# Designing a nanobody against a Bacillaceae SLAP domain

The surface this nanobody covers on its target, a SLAP domain-containing protein from Bacillaceae, combines a helical region, neighbouring strands and adjoining loops. All structures and binding outcomes here are predictions, with no measured affinities behind them.

Target sequence: MQNLTFESAWSKTISNKDRKQIERAFSDAVFDTVNSIYLSPLWQAINHKNHLLITVLIHNTTQQDLSFHNTKMRYIEGNQIVAEHSFTIPSLVIEPQTSMPWTFIFPVDSMRIRAALKNGKLEIVDSE

Starting nanobody: QVQLQESGGGLVQPGGSLRLSCAASGLISSSNYMSWYRQAPGKERELVATTSLTGSSTQYADSVKGRFTISRDNAKNTVSLQMNSLKPEDTAVYYCNLFREGGGRFSQYWGQGTQVTVSS

The predicted pose of the binder on its target:
């Protein structure tokens, strides 16, 4: 049984359009029987400082809290790695069987190539 | 929520000046940035100038530095772009943009655009 949860600041300000998109991504998500972390793409942008902002729905289908401490993540378009960065987000803890939207911000120096912002996916890279 | 309205575009001779204005209505916070972008026919939209609503930073594209000045009026939730020494290459639709990020979230709003034409 998977639950959809919003961080408190998200729930106060999210638009109806964005909420519906997130709810659709949640309902469309397919979890196999293996306990794992899944990332459903939602939307992305390049901001005025040329940071790459990637918003995903994070699915924790495991029996343990998911936290981000020096967690390497990779944004990929097609077969090319666009950006790679390690994230530490002490305030973000995702409970077991919980899905939550979040935006990961890749700084300019983490970019390997120019992002096209088409058909991208974000993944967690196992360290080692 | 946020609606953006540009004004001040028009036709001007090279070397002339125009002042664009953008008013924001709706919920605005101190974490917002307001920017001007422009898009010429057949080209991608590009950043022209940006300012934080806290007043801590401003930024300009290299092609407009020294000629364009972004300013804000926080009481009215407006930003303006003073464009001096205009060149034919500045011809484009100019868009106001509001960008907010923080707390693991971002949102972005665009105005409808205002045409600036610099004709020789």
């Amino acid at each position: 049984m998977q639950n959809l949860t919003f961080e408190s600041a998200w729930s106060k300000t999210i638009s109806n359009k964005d909420r519906k998109q997130i709810e659709r991504a949640f309902s469309d998500a397919v979890f196999d029987t293996v306990n794992s972390i899944y990332l459903s793409p939602l939307w992305q942008a390049i901001n005025h400082k040329n940071h790459l902002l990637i918003t995903v729905l994070i699915h924790n289908t495991t029996q343990q809290d998911l936290s981000f401490h020096n967690t390497k993540m990779r944004y990929i378009e097609g077969n090319q790695i666009v950006a790679e960065h390690s994230f530490t987000i002490p305030s973000l803890v995702i409970e077991p069987q919980t899905s939550m939207p979040w935006t990961f911000i890749f700084p300019v120096d983490s970019m390997r190539i120019r992002a096209a912002l088409k058909n991208g996916k974000l993944e967690i890279v196992d360290s080692e | 929520q946020v609606q953006l309205q540009e004004s001040g575009g028009g036709l001007v001779q090279p070397g002339g000046s125009l002042r664009l204005s953008c008013a924001a209505s709706g919920l605005i916070s101190s974490s917002n940035y307001m920017s001007w972008y422009r898009q010429a026919p057949g080209k991608e939209r590009e950043l022209v100038a940006t300012t934080s609503l806290t007043g801590s930073s401003t930024q300009y594209a290299d092609s407009v530095k020294g000629r364009f000045t972004i300013s804000r009026d926080n009481a009215k939730n407006t930003v303006s772009l003073q464009m001096n020494s205009l060149k034919p290459e500045d011809t484009a639709v100019y868009y106001c943009n509001l960008f907010r990020e923080g707390g693991g979230r971002f949102s972005q709003y665009w105005g409808q655009g205002t045409q600036v034409t610099v004709s020789s």

Numbering runs sequentially along each chain rather than following an antibody scheme. Target residues are always identified as such, and all others belong to the nanobody.

At the start, the CDR3 loop makes most of the contacts, reaching both the target's helical region and its strands. Tyr33, Leu47 and Thr50 surround target His48, while framework Glu44 forms a salt bridge with target Arg114. Each step modifies the best design so far, called the parent, and is compared with it.

## CDR3 across the helices and strands

Ser29 in CDR1 has no stable contact, and Gly103 only grazes target Glu7, Trp10 and Trp102. What happens when both grow, through p.Ser29Phe and p.Gly103Asn?

Predicted affinity rises, and this becomes the parent. Asn103 rests against target Ala9, while Phe29 finds no lasting partner. Elsewhere, Tyr33 hydrogen-bonds to target Lys49 and Phe99 reaches target His48. The added contact may help, but neither substitution can be credited alone.

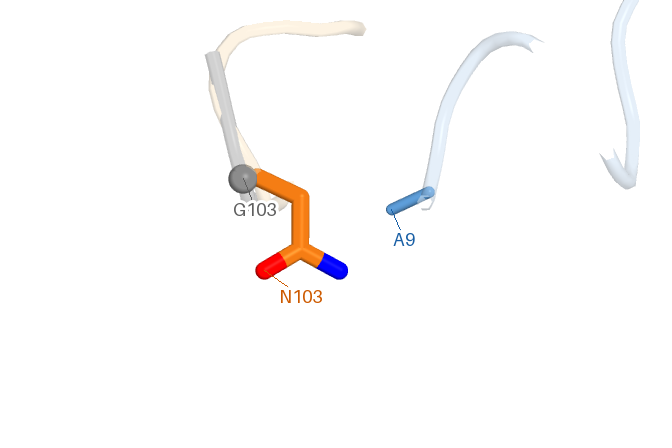
The p.Gly103Asn substitution beside target Ala9, with the old side chain gray, the new one orange and target residues blue. These views use one predicted model apiece and draw its polar contacts as dashes; a bond that most other predictions lack is treated as absent in the text.

Phe99 lies against target Asn47, His48 and Leu53, and Phe106 against target Trp43, Gln44, Ala45, Leu53 and Thr103. How does the design respond to p.Phe99Val with p.Phe106Tyr?

Predicted affinity falls sharply, and no reliable binding arrangement emerges. Valine may cover too little surface, or tyrosine's hydroxyl may fit poorly in a largely nonpolar spot.

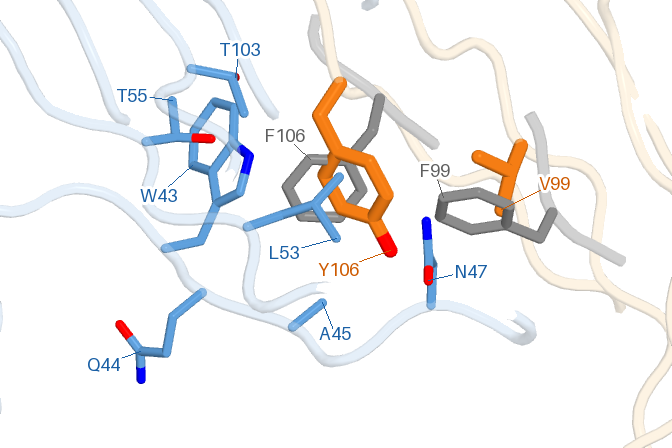
The p.Phe99Val and p.Phe106Tyr substitutions near target Trp43, Ala45, Asn47 and Leu53.

Asn103 touches target Ala9, and Phe106 lies across the strands. What comes of making the first nonpolar and the second small and polar, with p.Asn103Leu and p.Phe106Ser?

The variant is predicted to bind far more weakly and cannot be placed with confidence. Serine probably leaves a gap where the ring sat, though leucine's share is unknown.

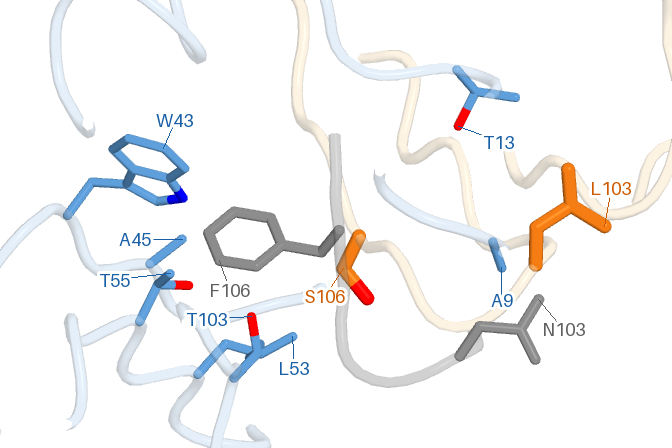
The p.Asn103Leu and p.Phe106Ser substitutions, overlaid on the parent's pose, near target Ala9, Trp43 and Leu53.

Arg105 leans on target Trp10, Thr13 and Ile14, hydrogen-bonding to the threonine's side chain and backbone. Phe99 still meets target Asn47, His48 and Leu53. What do p.Phe99Leu and p.Arg105Trp do?

Predicted affinity decreases steeply. Leu99 keeps only target Leu53, and Trp105 touches target Trp10 and Thr13 without the hydrogen bonds. The nanobody shifts, gaining polar contacts with target Lys118 and the His48 backbone but losing those of Leu47, Asn103 and the Tyr33 hydrogen bond. Reduced coverage at 99 or excess bulk at 105 could be responsible.

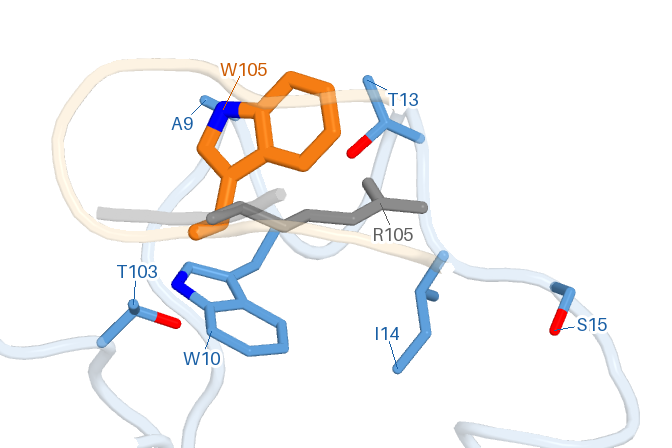
The p.Arg105Trp substitution beside target Trp10, Thr13 and Ile14.

Arg105 retains those helical contacts in the parent, whereas Ser107 has no steady partner. What if the charge moves along the loop, through p.Arg105Phe and p.Ser107Arg?

This variant outperforms the parent in silico and replaces it. Phe105 sits against target Trp10 and Thr13, while Arg107 lies on target Trp43 and forms a salt bridge with target Asp18. Phe106 gains a backbone hydrogen bond to target Trp43, and Phe99 trades target His48 for Ala45. The first step's links to target Ala9 and Lys49 disappear. Plausibly, the ring suits its tryptophan neighbour and the charge benefits from an acidic partner.

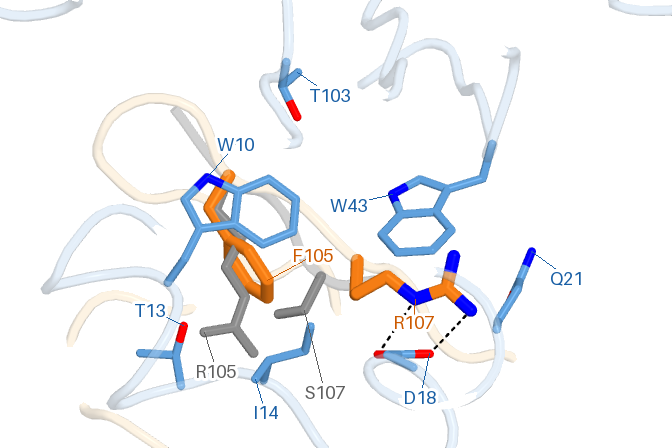
The p.Arg105Phe and p.Ser107Arg substitutions among target Trp10, Thr13, Asp18 and Trp43.

## Around the backbone pairing

Gly104 hydrogen-bonds through its backbone to target Trp10 and Thr103, pairing with the latter's main chain. Asn32 in CDR1 makes no sustained contact. How do p.Asn32Asp and p.Gly104Ser fare?

Predicted affinity increases, and both substitutions are carried forward. Ser104 preserves the backbone bonds, adds side-chain hydrogen bonds to target Glu7 and Trp10, and touches target Trp102. Asp32 stays out of contact, so a small hydroxyl finding polar partners is the likelier explanation.

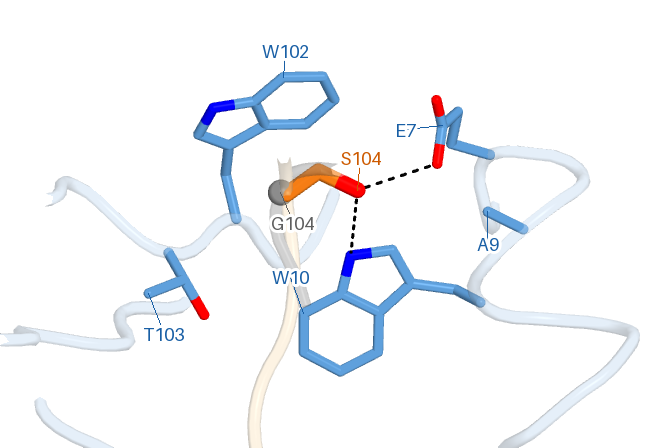
The p.Gly104Ser substitution beside target Glu7, Trp10, Trp102 and Thr103.

Thr50 in CDR2 rests on target His48, and Ser104 holds the bonds just described. What follows from trimming both, with p.Thr50Ser and p.Ser104Gly?

Predicted affinity falls. Ser50 still touches target His48, and Asn103 picks up target Trp102, but Gly104 retains only the backbone bonds. This supports a role for the serine at 104, although the missing methyl at 50 may also matter.

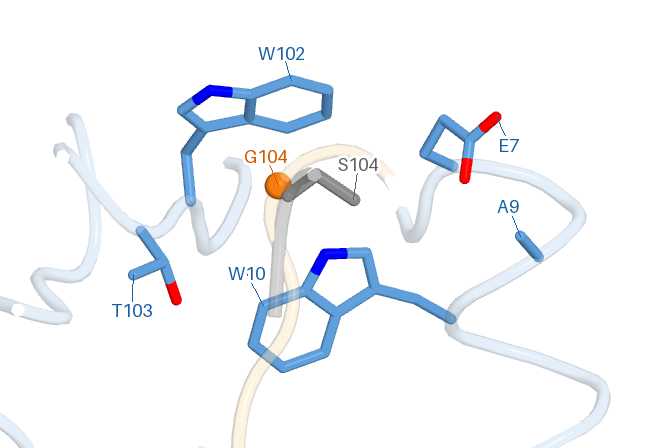
The p.Ser104Gly substitution near target Glu7, Trp10 and Trp102.

## The margins of the interface

Asn103 now only brushes target Thr103 and Ile105, and Gln108 skims target Gln44 and Ala45. What is the effect of the branched side chains in p.Asn103Thr and p.Gln108Ile?

The variant underperforms badly in silico. Ile108 settles on target Ala45, and the new threonine remains peripheral. However, Leu47 leaves target His48, and the parent's hydrogen bond from Gln59 to that histidine's backbone is lost. The local contacts do not explain so large a drop.

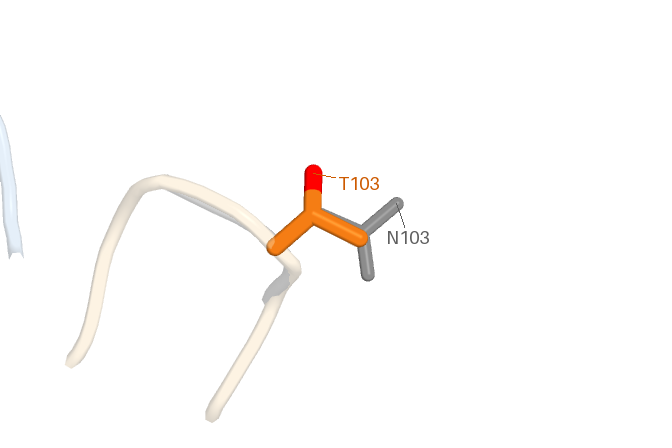
The p.Asn103Thr substitution, with no target residue near enough to draw.

Thr58 in CDR2 has no persistent contact, and Asn103 remains at the edge. Where do p.Thr58Ile and p.Asn103Pro leave the design?

Predicted affinity is essentially unchanged, and the parent stays. Neither new residue engages the target appreciably. Phe105 gains target Ile14 while the Gln59 bond is lost, suggesting that neither this bond nor asparagine's amide is indispensable.

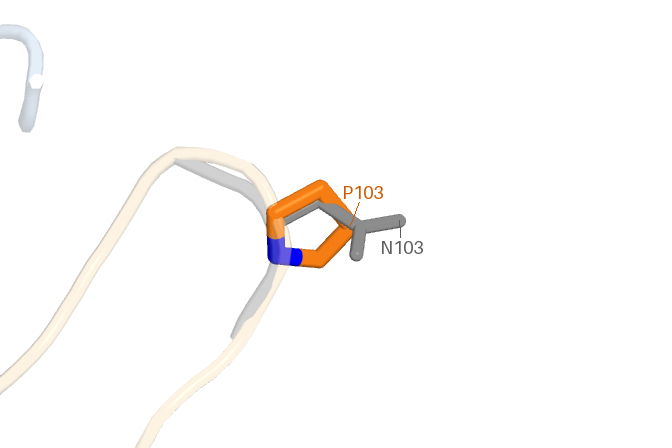
The p.Asn103Pro substitution, with no target residue within drawing distance.

## The CDR3 rings and their neighbours

Phe105 contacts target Trp10 and Thr13, while Phe106 covers the strands and bonds through its backbone to target Trp43. How do p.Phe105Ile and p.Phe106Tyr compare?

Predicted affinity drops greatly, leaving no dependable pose. Tyrosine at 106 has now accompanied this result twice, which casts suspicion on its hydroxyl, though isoleucine also removes a flat aromatic face.

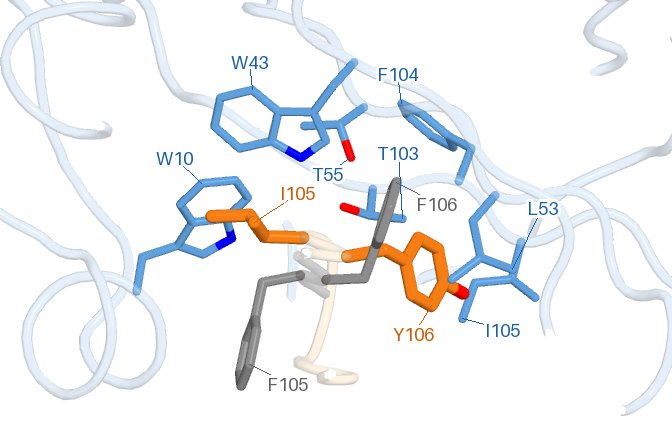
The p.Phe105Ile and p.Phe106Tyr substitutions, overlaid on the parent's pose, near target Trp10, Trp43 and Leu53.

Glu101 hydrogen-bonds to target Asn47 and lies against target Leu53, while Tyr109 just reaches target Asp18. What does the more hydrophobic pair p.Glu101Leu and p.Tyr109Trp bring?

The design is predicted to bind much more weakly. Leu101 exchanges both partners for target Ile105, Trp109 has no stable contact, and Phe99 loses target Ala45. Leucine cannot replace the hydrogen bond, which may have helped position the loop.

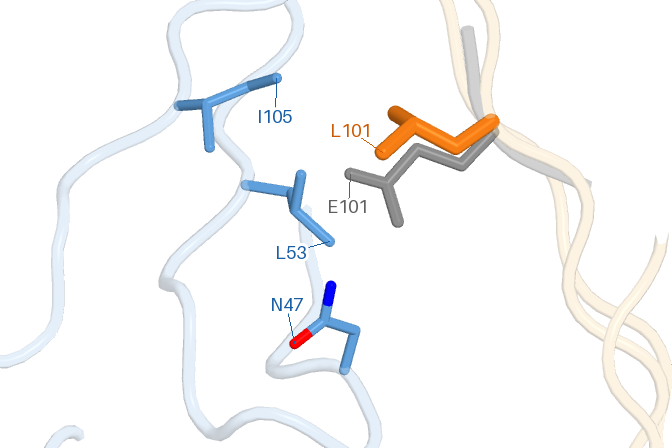
The p.Glu101Leu substitution near target Asn47, Leu53 and Ile105.

In this parent Phe29 also touches target Thr13, joining Phe105, which spans target Trp10 and Thr13. What changes with p.Phe29Leu and p.Phe105Leu?

Predicted affinity decreases. Leu29 loses contact, Leu105 keeps only target Trp10, and the Gln59 bond disappears. The leucines are nonpolar but apparently lack the reach to cover the target's threonine.

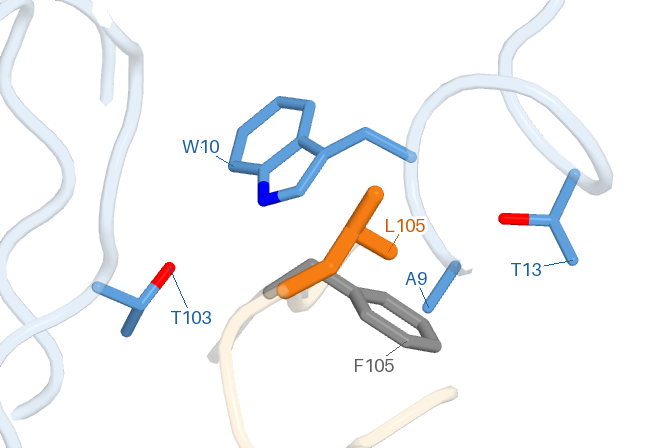
The p.Phe105Leu substitution beside target Trp10 and Thr13.

Gly102 makes only a glancing contact with target Ile105, and Phe105 lies on the helical patch. What results from p.Gly102Tyr with p.Phe105Gln?

In silico, this variant underperforms by a wide margin. Tyr102 touches target Thr13, Gln105 hydrogen-bonds to it while contacting target Trp10, and Asn103 regains target Ala9. Yet Phe29 loses its contact, Ser104 its bond to target Glu7, and Gln59 its bond too. Replacing the flexible glycine may distort the loop, and glutamine offers less nonpolar surface.

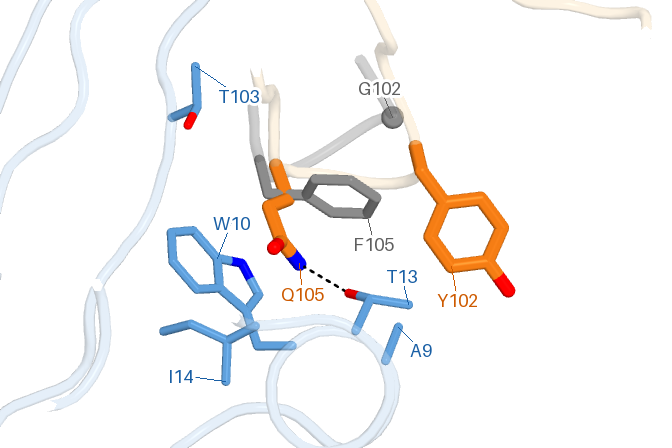
The p.Gly102Tyr and p.Phe105Gln substitutions near target Ala9, Trp10 and Thr13.

Ser104 offers its hydroxyl to target Glu7 and Trp10, and Phe105 its ring to target Trp10 and Thr13. What if polarity switches places, with p.Ser104Ala and p.Phe105His?

Predicted affinity falls a long way. Ala104 keeps the backbone bonds and target Trp102 but loses the side-chain hydrogen bonds. His105 retains both neighbours and adds a bond to target Thr13, while Gln59 again lets go. The new bond seemingly cannot offset the missing hydroxyl and a smaller, more polar ring.

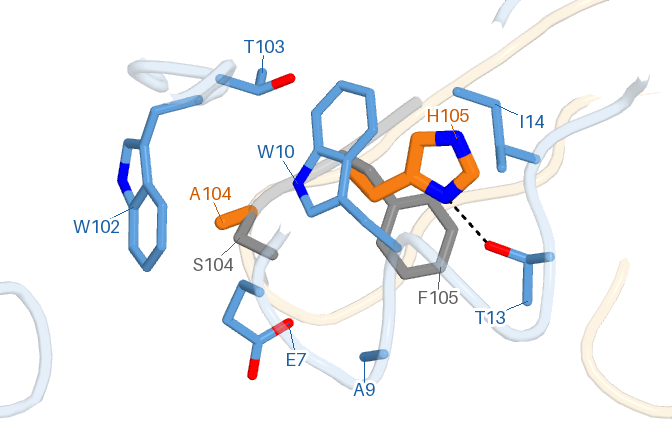
The p.Ser104Ala and p.Phe105His substitutions among target Glu7, Trp10, Thr13 and Trp102.

Ser104 sits beside target Trp10 and Trp102, and Phe106 beside target Trp43 and Leu53. How does relocating the ring, through p.Ser104Phe and p.Phe106Leu, turn out?

Much weaker binding is predicted, with no trustworthy placement. Phenylalanine probably crowds the backbone pairing at 104, while leucine may underfill the site at 106.

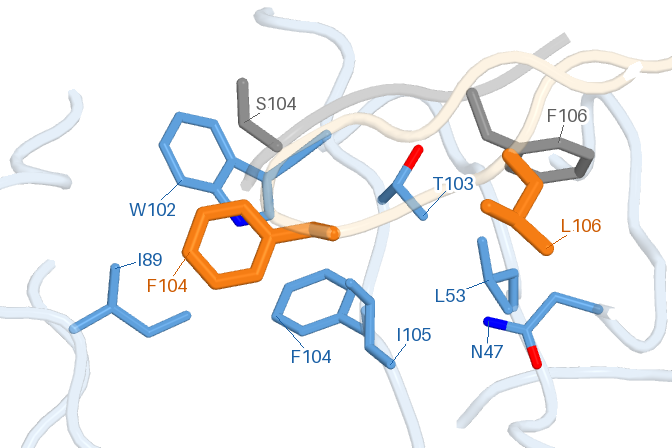
The p.Ser104Phe and p.Phe106Leu substitutions, overlaid on the parent's pose, near target Leu53, Trp102 and Thr103.

Glu101 contacts target Asn47 and Leu53, and Phe105 contacts target Trp10 and Thr13. What does a charge reversal, p.Glu101Lys, do alongside p.Phe105His?

Predicted affinity decreases heavily, and the pose becomes uncertain. Lysine cannot accept a hydrogen bond as glutamate can, but histidine also appeared in an earlier large decline, so either could contribute.

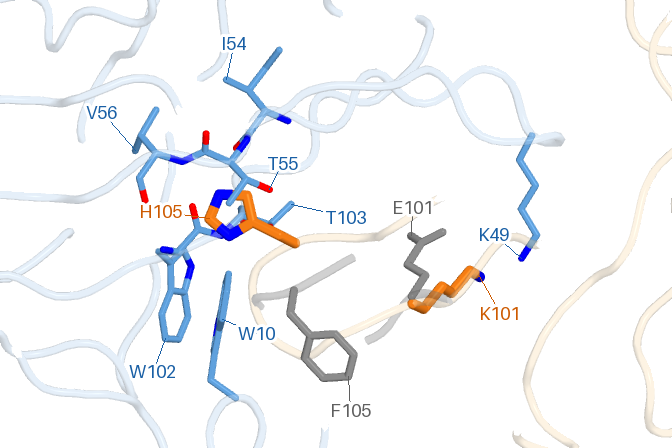
The p.Glu101Lys and p.Phe105His substitutions, overlaid on the parent's pose, near target Trp10, Lys49 and Thr103.

## What the target favors

The best design comes from the sixth step and carries p.Ser29Phe, p.Asn32Asp, p.Gly103Asn, p.Gly104Ser, p.Arg105Phe and p.Ser107Arg. It is predicted to bind far more tightly than the start, with a confidently modelled interface.

Final nanobody: QVQLQESGGGLVQPGGSLRLSCAASGLIFSSDYMSWYRQAPGKERELVATTSLTGSSTQYADSVKGRFTISRDNAKNTVSLQMNSLKPEDTAVYYCNLFREGNSFFRQYWGQGTQVTVSS

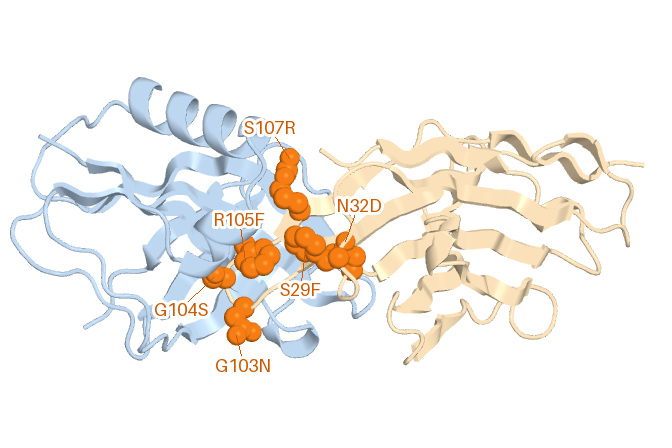
The whole final complex, with the target pale blue, the nanobody pale orange and side chains that differ from the start as orange spheres.

Because substitutions came in pairs, individual preferences remain inferences. The predictions favor phenylalanines at 99 and 106 over the strands around target Ala45 and Leu53, and another at 105 against target Trp10 and Thr13, with Phe29 alongside. They favor a small hydroxyl at 104 for target Glu7 and Trp10, with the backbone paired to target Thr103. Glutamate at 101 suits target Asn47, and arginine at 107 suits target Asp18 and Trp43. Outside CDR3, the best design keeps Tyr33, Leu47, Thr50 and Gln59 around target His48, and Glu44 opposite target Arg114.

The predictions argue against shrinking the CDR3 phenylalanines or making them polar, against bulk at 102 or 104, and against leucine or lysine at 101. A new contact is a poor bargain when it comes at the expense of this central fit.